User: The target is a DUF6455 domain-containing protein from Hyphomicrobiales.

Target sequence: MGIFARIADRMDRQSGLMGAMLKRRHVDLENLVGAGSDMQMGAAIRSCMACRSSGECQNWLESDDGTEPDFCPNARFFDQYAK

Starting minibinder: DKPEKLIEKFIDRMREKYPDIDIDLDIDEDEITLILEDEDGDVEIELIFRLDENGKIKRMDMRVKMDDDADDDKIERMMDVAMISVSFMYIVFQ

Computed backbone of the complex, before any changes:
Amino acid sequence: MGIFARIADRMDRQSGLMGAMLKRRHVDLENLVGAGSDMQMGAAIRSCMACRSSGECQNWLESDDGTEPDFCPNARFFDQYAK
Amino acid sequence: DKPEKLIEKFIDRMREKYPDIDIDLDIDEDEITLILEDEDGDVEIELIFRLDENGKIKRMDMRVKMDDDADDDKIERMMDVAMISVSFMYIVFQ
Repeated sequence: MGIFARIADRMDRQSGLMGAMLKRRHVDLENLVGAGSDMQMGAAIRSCMACRSSGECQNWLESDDGTEPDFCPNARFFDQYAK
Repeated sequence: DKPEKLIEKFIDRMREKYPDIDIDLDIDEDEITLILEDEDGDVEIELIFRLDENGKIKRMDMRVKMDDDADDDKIERMMDVAMISVSFMYIVFQ
């Protein structure tokens, strides 16, 4: 029972970070949903859930220095679907 | 309306990919509820998303109900579907 609460907390945190990353990288959400991208999207989500760089992600999102998010395993995925 | 349309389209695709999982989506003004239930009714996952006045997700709550003899592989599969769904909700409602 306690394990599900920990899983939910992680889903909440990592999903929020992924959403913010997609927004800041100007990812085209209609392209993600309307294209045959389900396998890539699932892989990106799994990578974010397993990510050990959440602190770096949050710091980067709070900054405005124009750097590339080199820490992120999904950086190429964001670039592929960026407008 | 655009986020709600994207979510409904995503859920339809999830229903196609996971026909053994019953997915019930309820969209309200400040709350979205997603209920996942396996075809045998052994495992149920309820996901509740609270929205703020700007339509952004304020928080997510997850409740898991399962029979004592629920199969571990089934639970793991249901949790994978929940993970994908939660992530997509945050992607759309940011």

Model: Every structure here, and every gain, loss or unchanged result, is computed rather than measured.

User: What happens on changing the binder's isoleucine 84 to asparagine?

Model: Computed binding goes up, and this mutant becomes the baseline. Ile84, in the binder's second helix, rests against target Ile45, whereas the polar Asn84 only grazes Gly42 and Ile45. Elsewhere, binder Met60 gains a backbone hydrogen bond to target Asp12 and binder Ile91 reaches target Met41, while binder Leu6 and Phe88 lose contacts. The benefit may come from this resettling more than from the asparagine itself.

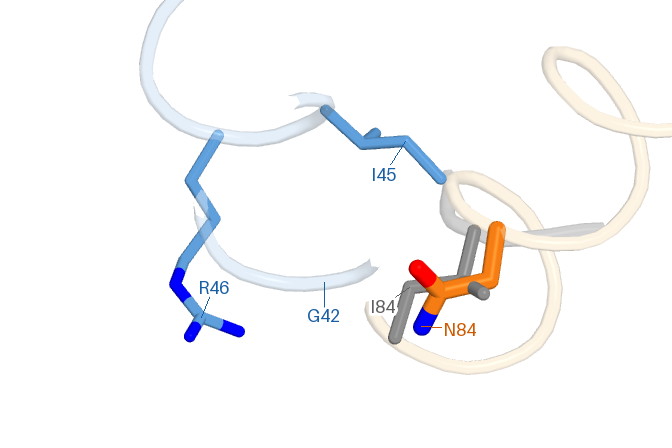
Isoleucine 84 to asparagine beside target Gly42, Ile45 and Arg46, with the old side chain gray, the new one orange and target residues blue. Throughout, dashed lines are the polar contacts of just the one model drawn; the discussion ignores those that don't recur across predictions.

User: And tyrosine 90 to serine, in the same helix?

Model: The modelled interface deteriorates sharply, leaving no reliable binding pose. Tyr90 hydrogen-bonds to target Asp12 and lies against Asp12, Ser15 and Gly16. Serine keeps a hydroxyl but is probably too short to reach the aspartate or cover that surface.

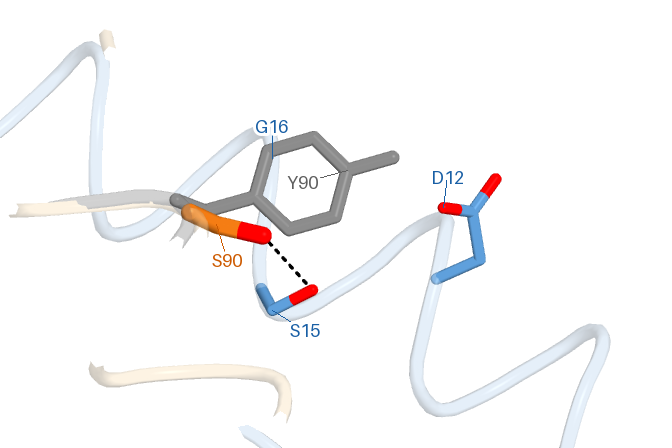
Tyrosine 90 to serine, with target Asp12, Ser15 and Gly16.

User: What about methionine 83 to tyrosine?

Model: This is expected to hurt badly, and the binder can no longer be placed with confidence. Met83, also in the second helix, nestles against target Ile45 and Met49. A flexible chain can mould itself to these hydrophobic residues, where a broad, rigid ring may not fit.

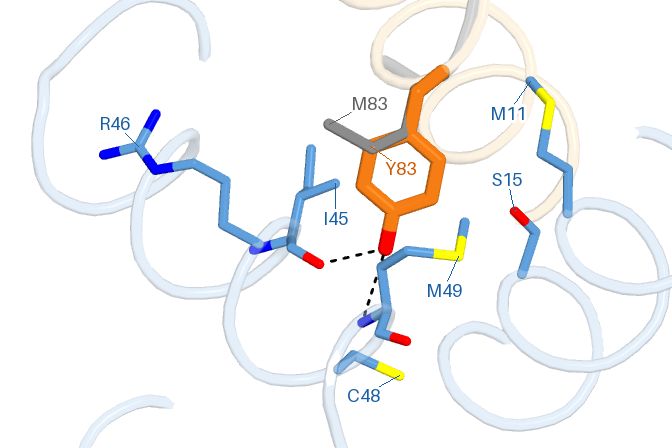
Methionine 83 to tyrosine, with target residues including Ile45, Arg46 and Met49.

User: How does arginine 59 to alanine fare?

Model: Computed binding goes far down, with no dependable pose. Arg59, on the binder's fourth strand, only brushes target Asp12, so its contacts don't explain so large a loss. Its positive charge might complement the aspartate, or it might support the binder's fold.

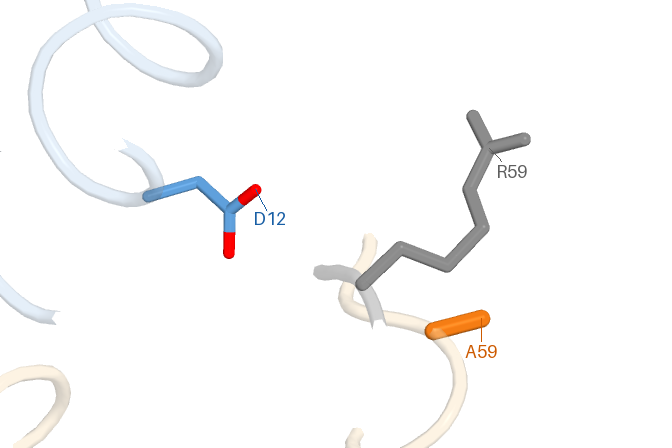
Arginine 59 to alanine, with target Asp12.

User: Suppose methionine 83 to phenylalanine comes with valine 86 to isoleucine?

Model: The modelled interface deteriorates greatly, and the pose becomes uncertain. In the baseline, Met83 meets target Ile45 and Met49, while Val86, a helical turn away, meets target Met11. Both changes add bulk. The ring at 83 is a suspect, given the tyrosine result, but the two effects cannot be separated.

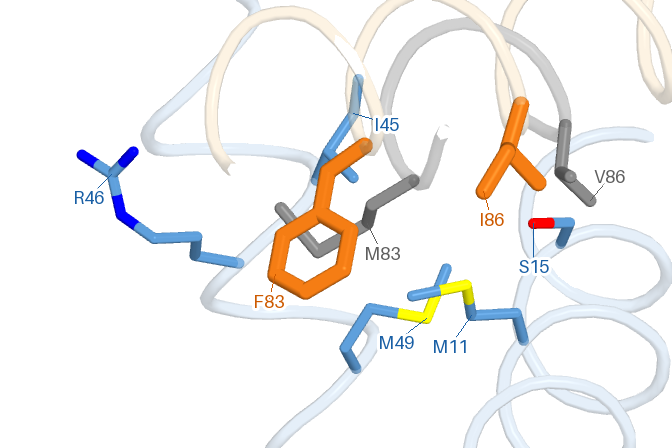
Methionine 83 to phenylalanine and valine 86 to isoleucine, with target Met11, Ile45 and Met49.

User: What does lysine 9 to arginine do?

Model: Computed binding stays about level, so the baseline stands. In the binder's first helix, either residue leans on target Val33, as suits two long, positive side chains with hydrocarbon stems. A like-charge approach between binder Lys56 and target Lys23 disappears without evident benefit.

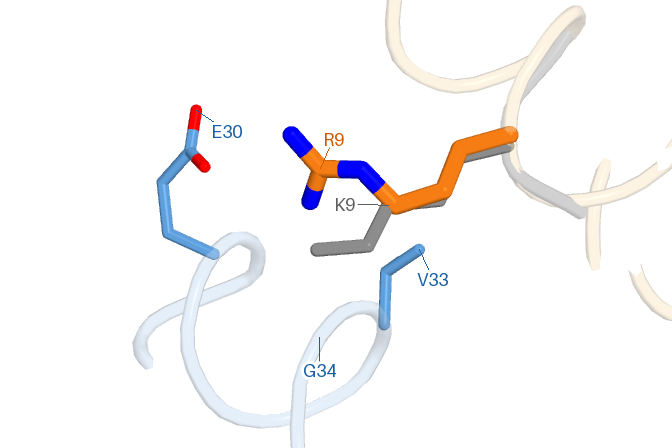
Lysine 9 to arginine, with target Glu30, Val33 and Gly34.

User: And arginine 59 to tyrosine?

Model: It is expected to hurt severely, and no trustworthy pose emerges. Since a large ring does no better than alanine, bulk alone seems insufficient. Both remove the positive charge near target Asp12, though arginine's faint contact leaves that explanation tentative.

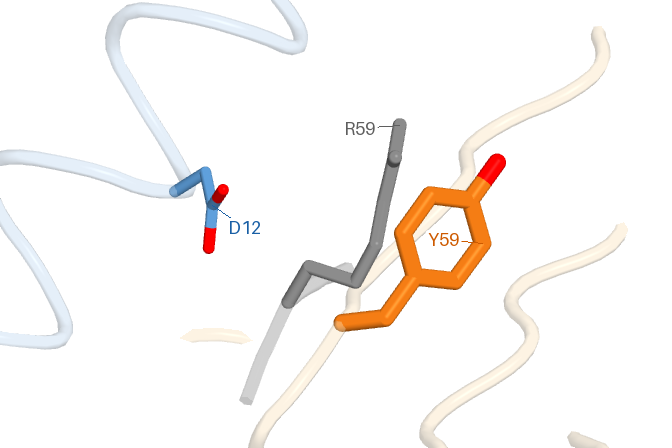
Arginine 59 to tyrosine, laid onto the earlier design's pose, with target Asp12.

User: What about glutamine 94 to methionine, at the binder's C-terminus?

Model: Computed binding goes down steeply, and the binder's placement is unresolved. Gln94 touches target Gly19 and Lys23, with a hydrogen bond to Lys23 that involves backbone. Methionine is similar in length but lacks the amide, which suggests that this edge prefers a polar side chain.

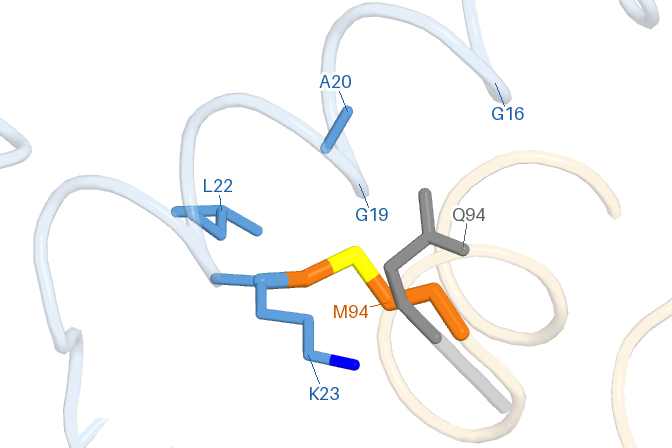
Glutamine 94 to methionine, with target residues including Gly19 and Lys23.

User: Take leucine 6 to methionine together with methionine 62 to proline.

Model: The modelled interface deteriorates drastically, with no convincing pose. Leu6, in the first helix, hardly reaches target Val33, while Met62, on the fourth strand, sits against target Phe4 and Ala8. Proline would shorten that side chain and remove a backbone hydrogen-bond donor from the strand. It is the likelier cause, though neither change is tested alone.

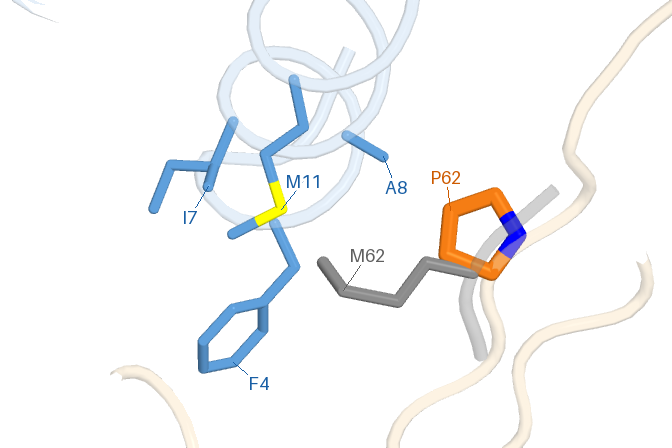
Methionine 62 to proline, laid onto the earlier design's pose, with target Phe4, Ile7, Ala8 and Met11.

User: And valine 86 to methionine by itself?

Model: Computed binding goes down heavily, and the pose is no longer credible. Val86 presses against target Met11. Methionine is also hydrophobic, but longer and unbranched, so the space may accept only a compact residue. The earlier isoleucine could have contributed to its mutant's loss too.

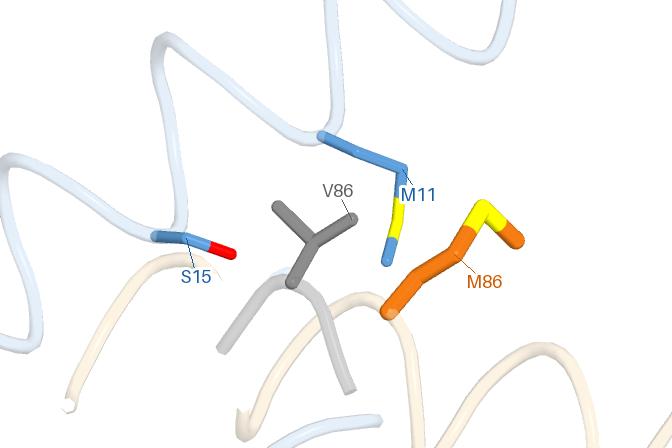
Valine 86 to methionine, with target Met11 and Ser15.

User: How about methionine 66 to phenylalanine plus tyrosine 90 to phenylalanine?

Model: The pair is expected to hurt a great deal, giving no well-defined complex. Met66, on the fourth strand, contacts target Phe4, and a ring might crowd it. Phe90 lacks the hydroxyl that lets tyrosine hydrogen-bond to target Asp12. Either change, or both, could be responsible.

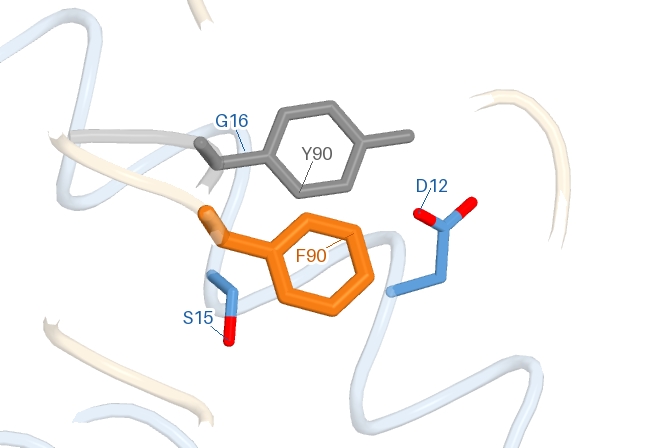
Tyrosine 90 to phenylalanine, with target Asp12, Ser15 and Gly16.

User: What follows from serine 87 to alanine?

Model: The modelled interface improves, and the change joins Asn84 in the baseline. Ser87 hydrogen-bonds to target Ser15 and touches Ile45. Ala87 keeps the Ile45 contact and bonds to Ser15 through its backbone, while binder Ile91 gains contact with target Met18. Alanine favors helices, and its methyl group plausibly suits the isoleucine better than a hydroxyl does.

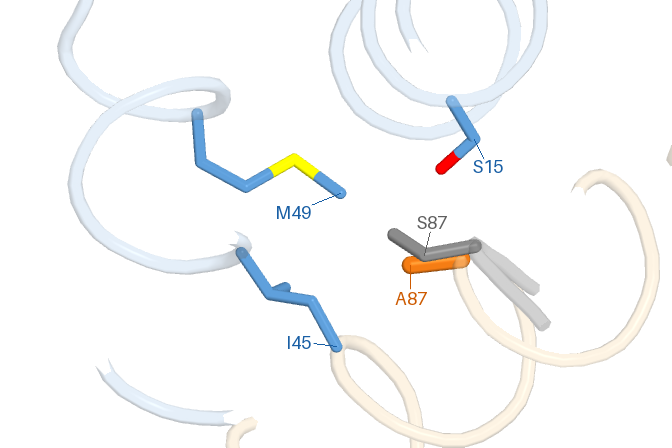
Serine 87 to alanine, with target Ser15, Ile45 and Met49.

User: And methionine 60 to phenylalanine, on the fourth strand?

Model: Computed binding is essentially unchanged, and Met60 stays. The ring keeps methionine's contacts with target Ala8 and Asp12 and adds Met11, but the backbone hydrogen bond to Asp12 goes. Binder Arg13 also gains a hydrogen bond to the backbone of target Gly34. These gains and losses may cancel.

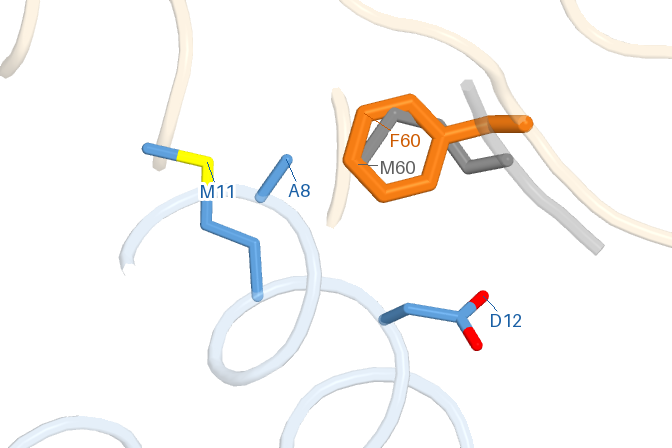
Methionine 60 to phenylalanine, with target Ala8, Met11 and Asp12.

User: What about leucine 6 to glycine?

Model: The modelled interface holds about steady, and the baseline keeps Leu6. Leucine touches target Val33, whereas glycine makes no lasting contact. Elsewhere, binder Gln94 gains a backbone hydrogen bond to target Lys23, binder Ala87 loses its bond to target Ser15, and binder Asp1 loses both a bond and a charge repulsion with target Glu30. The leucine appears to contribute little.

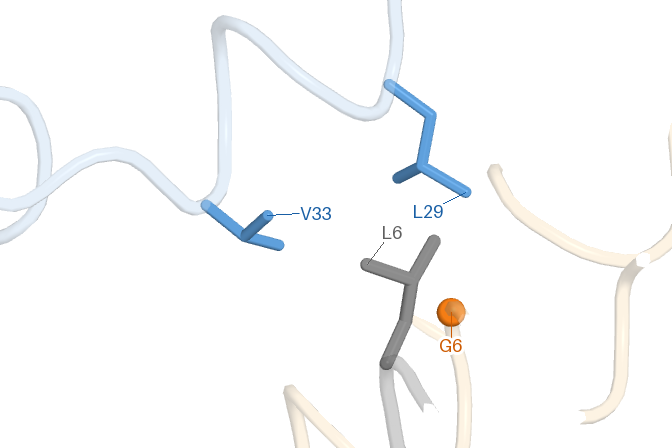
Leucine 6 to glycine, with target Leu29 and Val33.

User: What if valine 86 to threonine is paired with isoleucine 91 to methionine?

Model: Computed binding goes up strongly, and both changes enter the baseline. Threonine, shaped much like valine, still meets target Met11. Met91 keeps isoleucine's contacts with target Met18, Leu22 and Met41 and extends to Leu29 and Ile45. Among other shifts, binder Phe10 reaches target Met41 and binder Met60 reaches target Met11. A flexible chain filling that hydrophobic patch is a plausible explanation, but neither change can be credited separately.

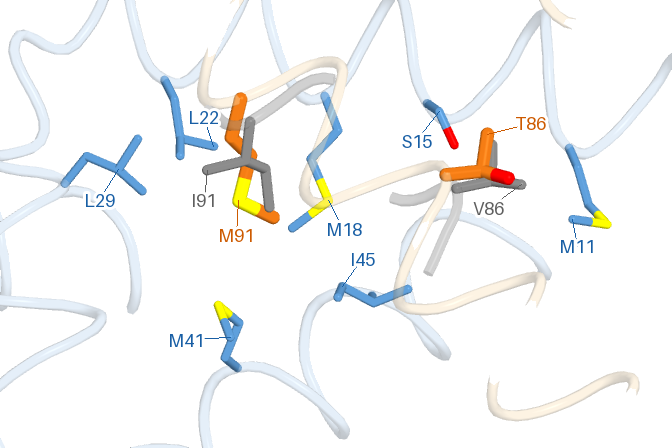
Isoleucine 91 to methionine and valine 86 to threonine, with target Met11, Met18, Leu22, Leu29, Met41 and Ile45.

User: And tyrosine 90 to lysine?

Model: The modelled interface deteriorates markedly, so Tyr90 stays. Lysine replaces the hydrogen bond to target Asp12 with a salt bridge and touches Asp12 and Ser15, but loses Gly16. Even another new salt bridge, from binder Asp80 to target Arg46, does not compensate. Tyrosine's flat ring probably covers the surface by the glycine in a way lysine cannot.

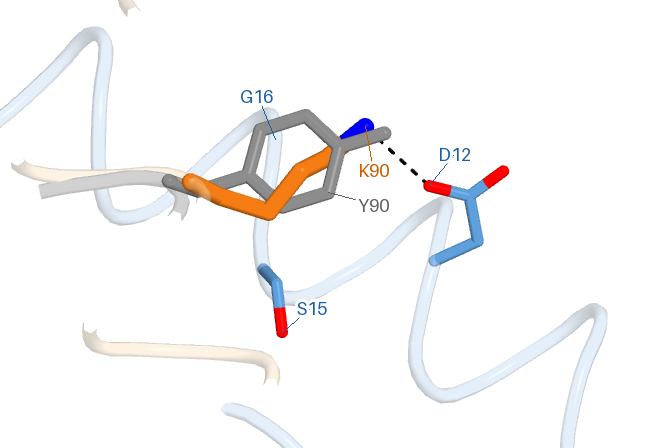
Tyrosine 90 to lysine, with target Asp12, Ser15 and Gly16.

User: Which design comes out best, and what does this target want?

Model: The best carries Asn84, Thr86, Ala87 and Met91. Its modelled interface is confident, and its computed binding is far above the starting design's.

Final sequence: DKPEKLIEKFIDRMREKYPDIDIDLDIDEDEITLILEDEDGDVEIELIFRLDENGKIKRMDMRVKMDDDADDDKIERMMDVAMNSTAFMYMVFQ

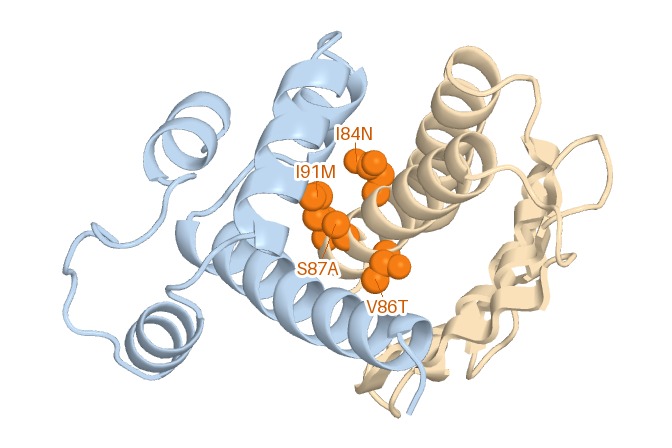
The final complex, with the target pale blue, the binder pale orange and side chains that differ from the start as orange spheres.

The predictions favor a second helix with closely fitted side chains. Flexible methionines suit binder position 83, against target Ile45 and Met49, and position 91, among target Met18, Leu22, Leu29, Met41 and Ile45, though Met91 is tested only with Thr86. Between them, the preference is for asparagine at 84, a compact branched residue at 86 and alanine at 87. Position 90 favors tyrosine, apparently for both its ring and its hydroxyl near target Asp12, Ser15 and Gly16.

Around this helix, binder Met60, Met62, Val64 and Met66 cover the target's Phe4, Ala8 and Met11, binder Phe88 meets target Val33 and Met41, and binder Arg13 forms a salt bridge with target Asp38. The predictions also favor keeping the binder's Arg59 and Gln94, while positions 6, 9 and 60 tolerate some substitution. They argue against rings at 83, a longer chain at 86, replacing Tyr90 and, less certainly, proline in the fourth strand.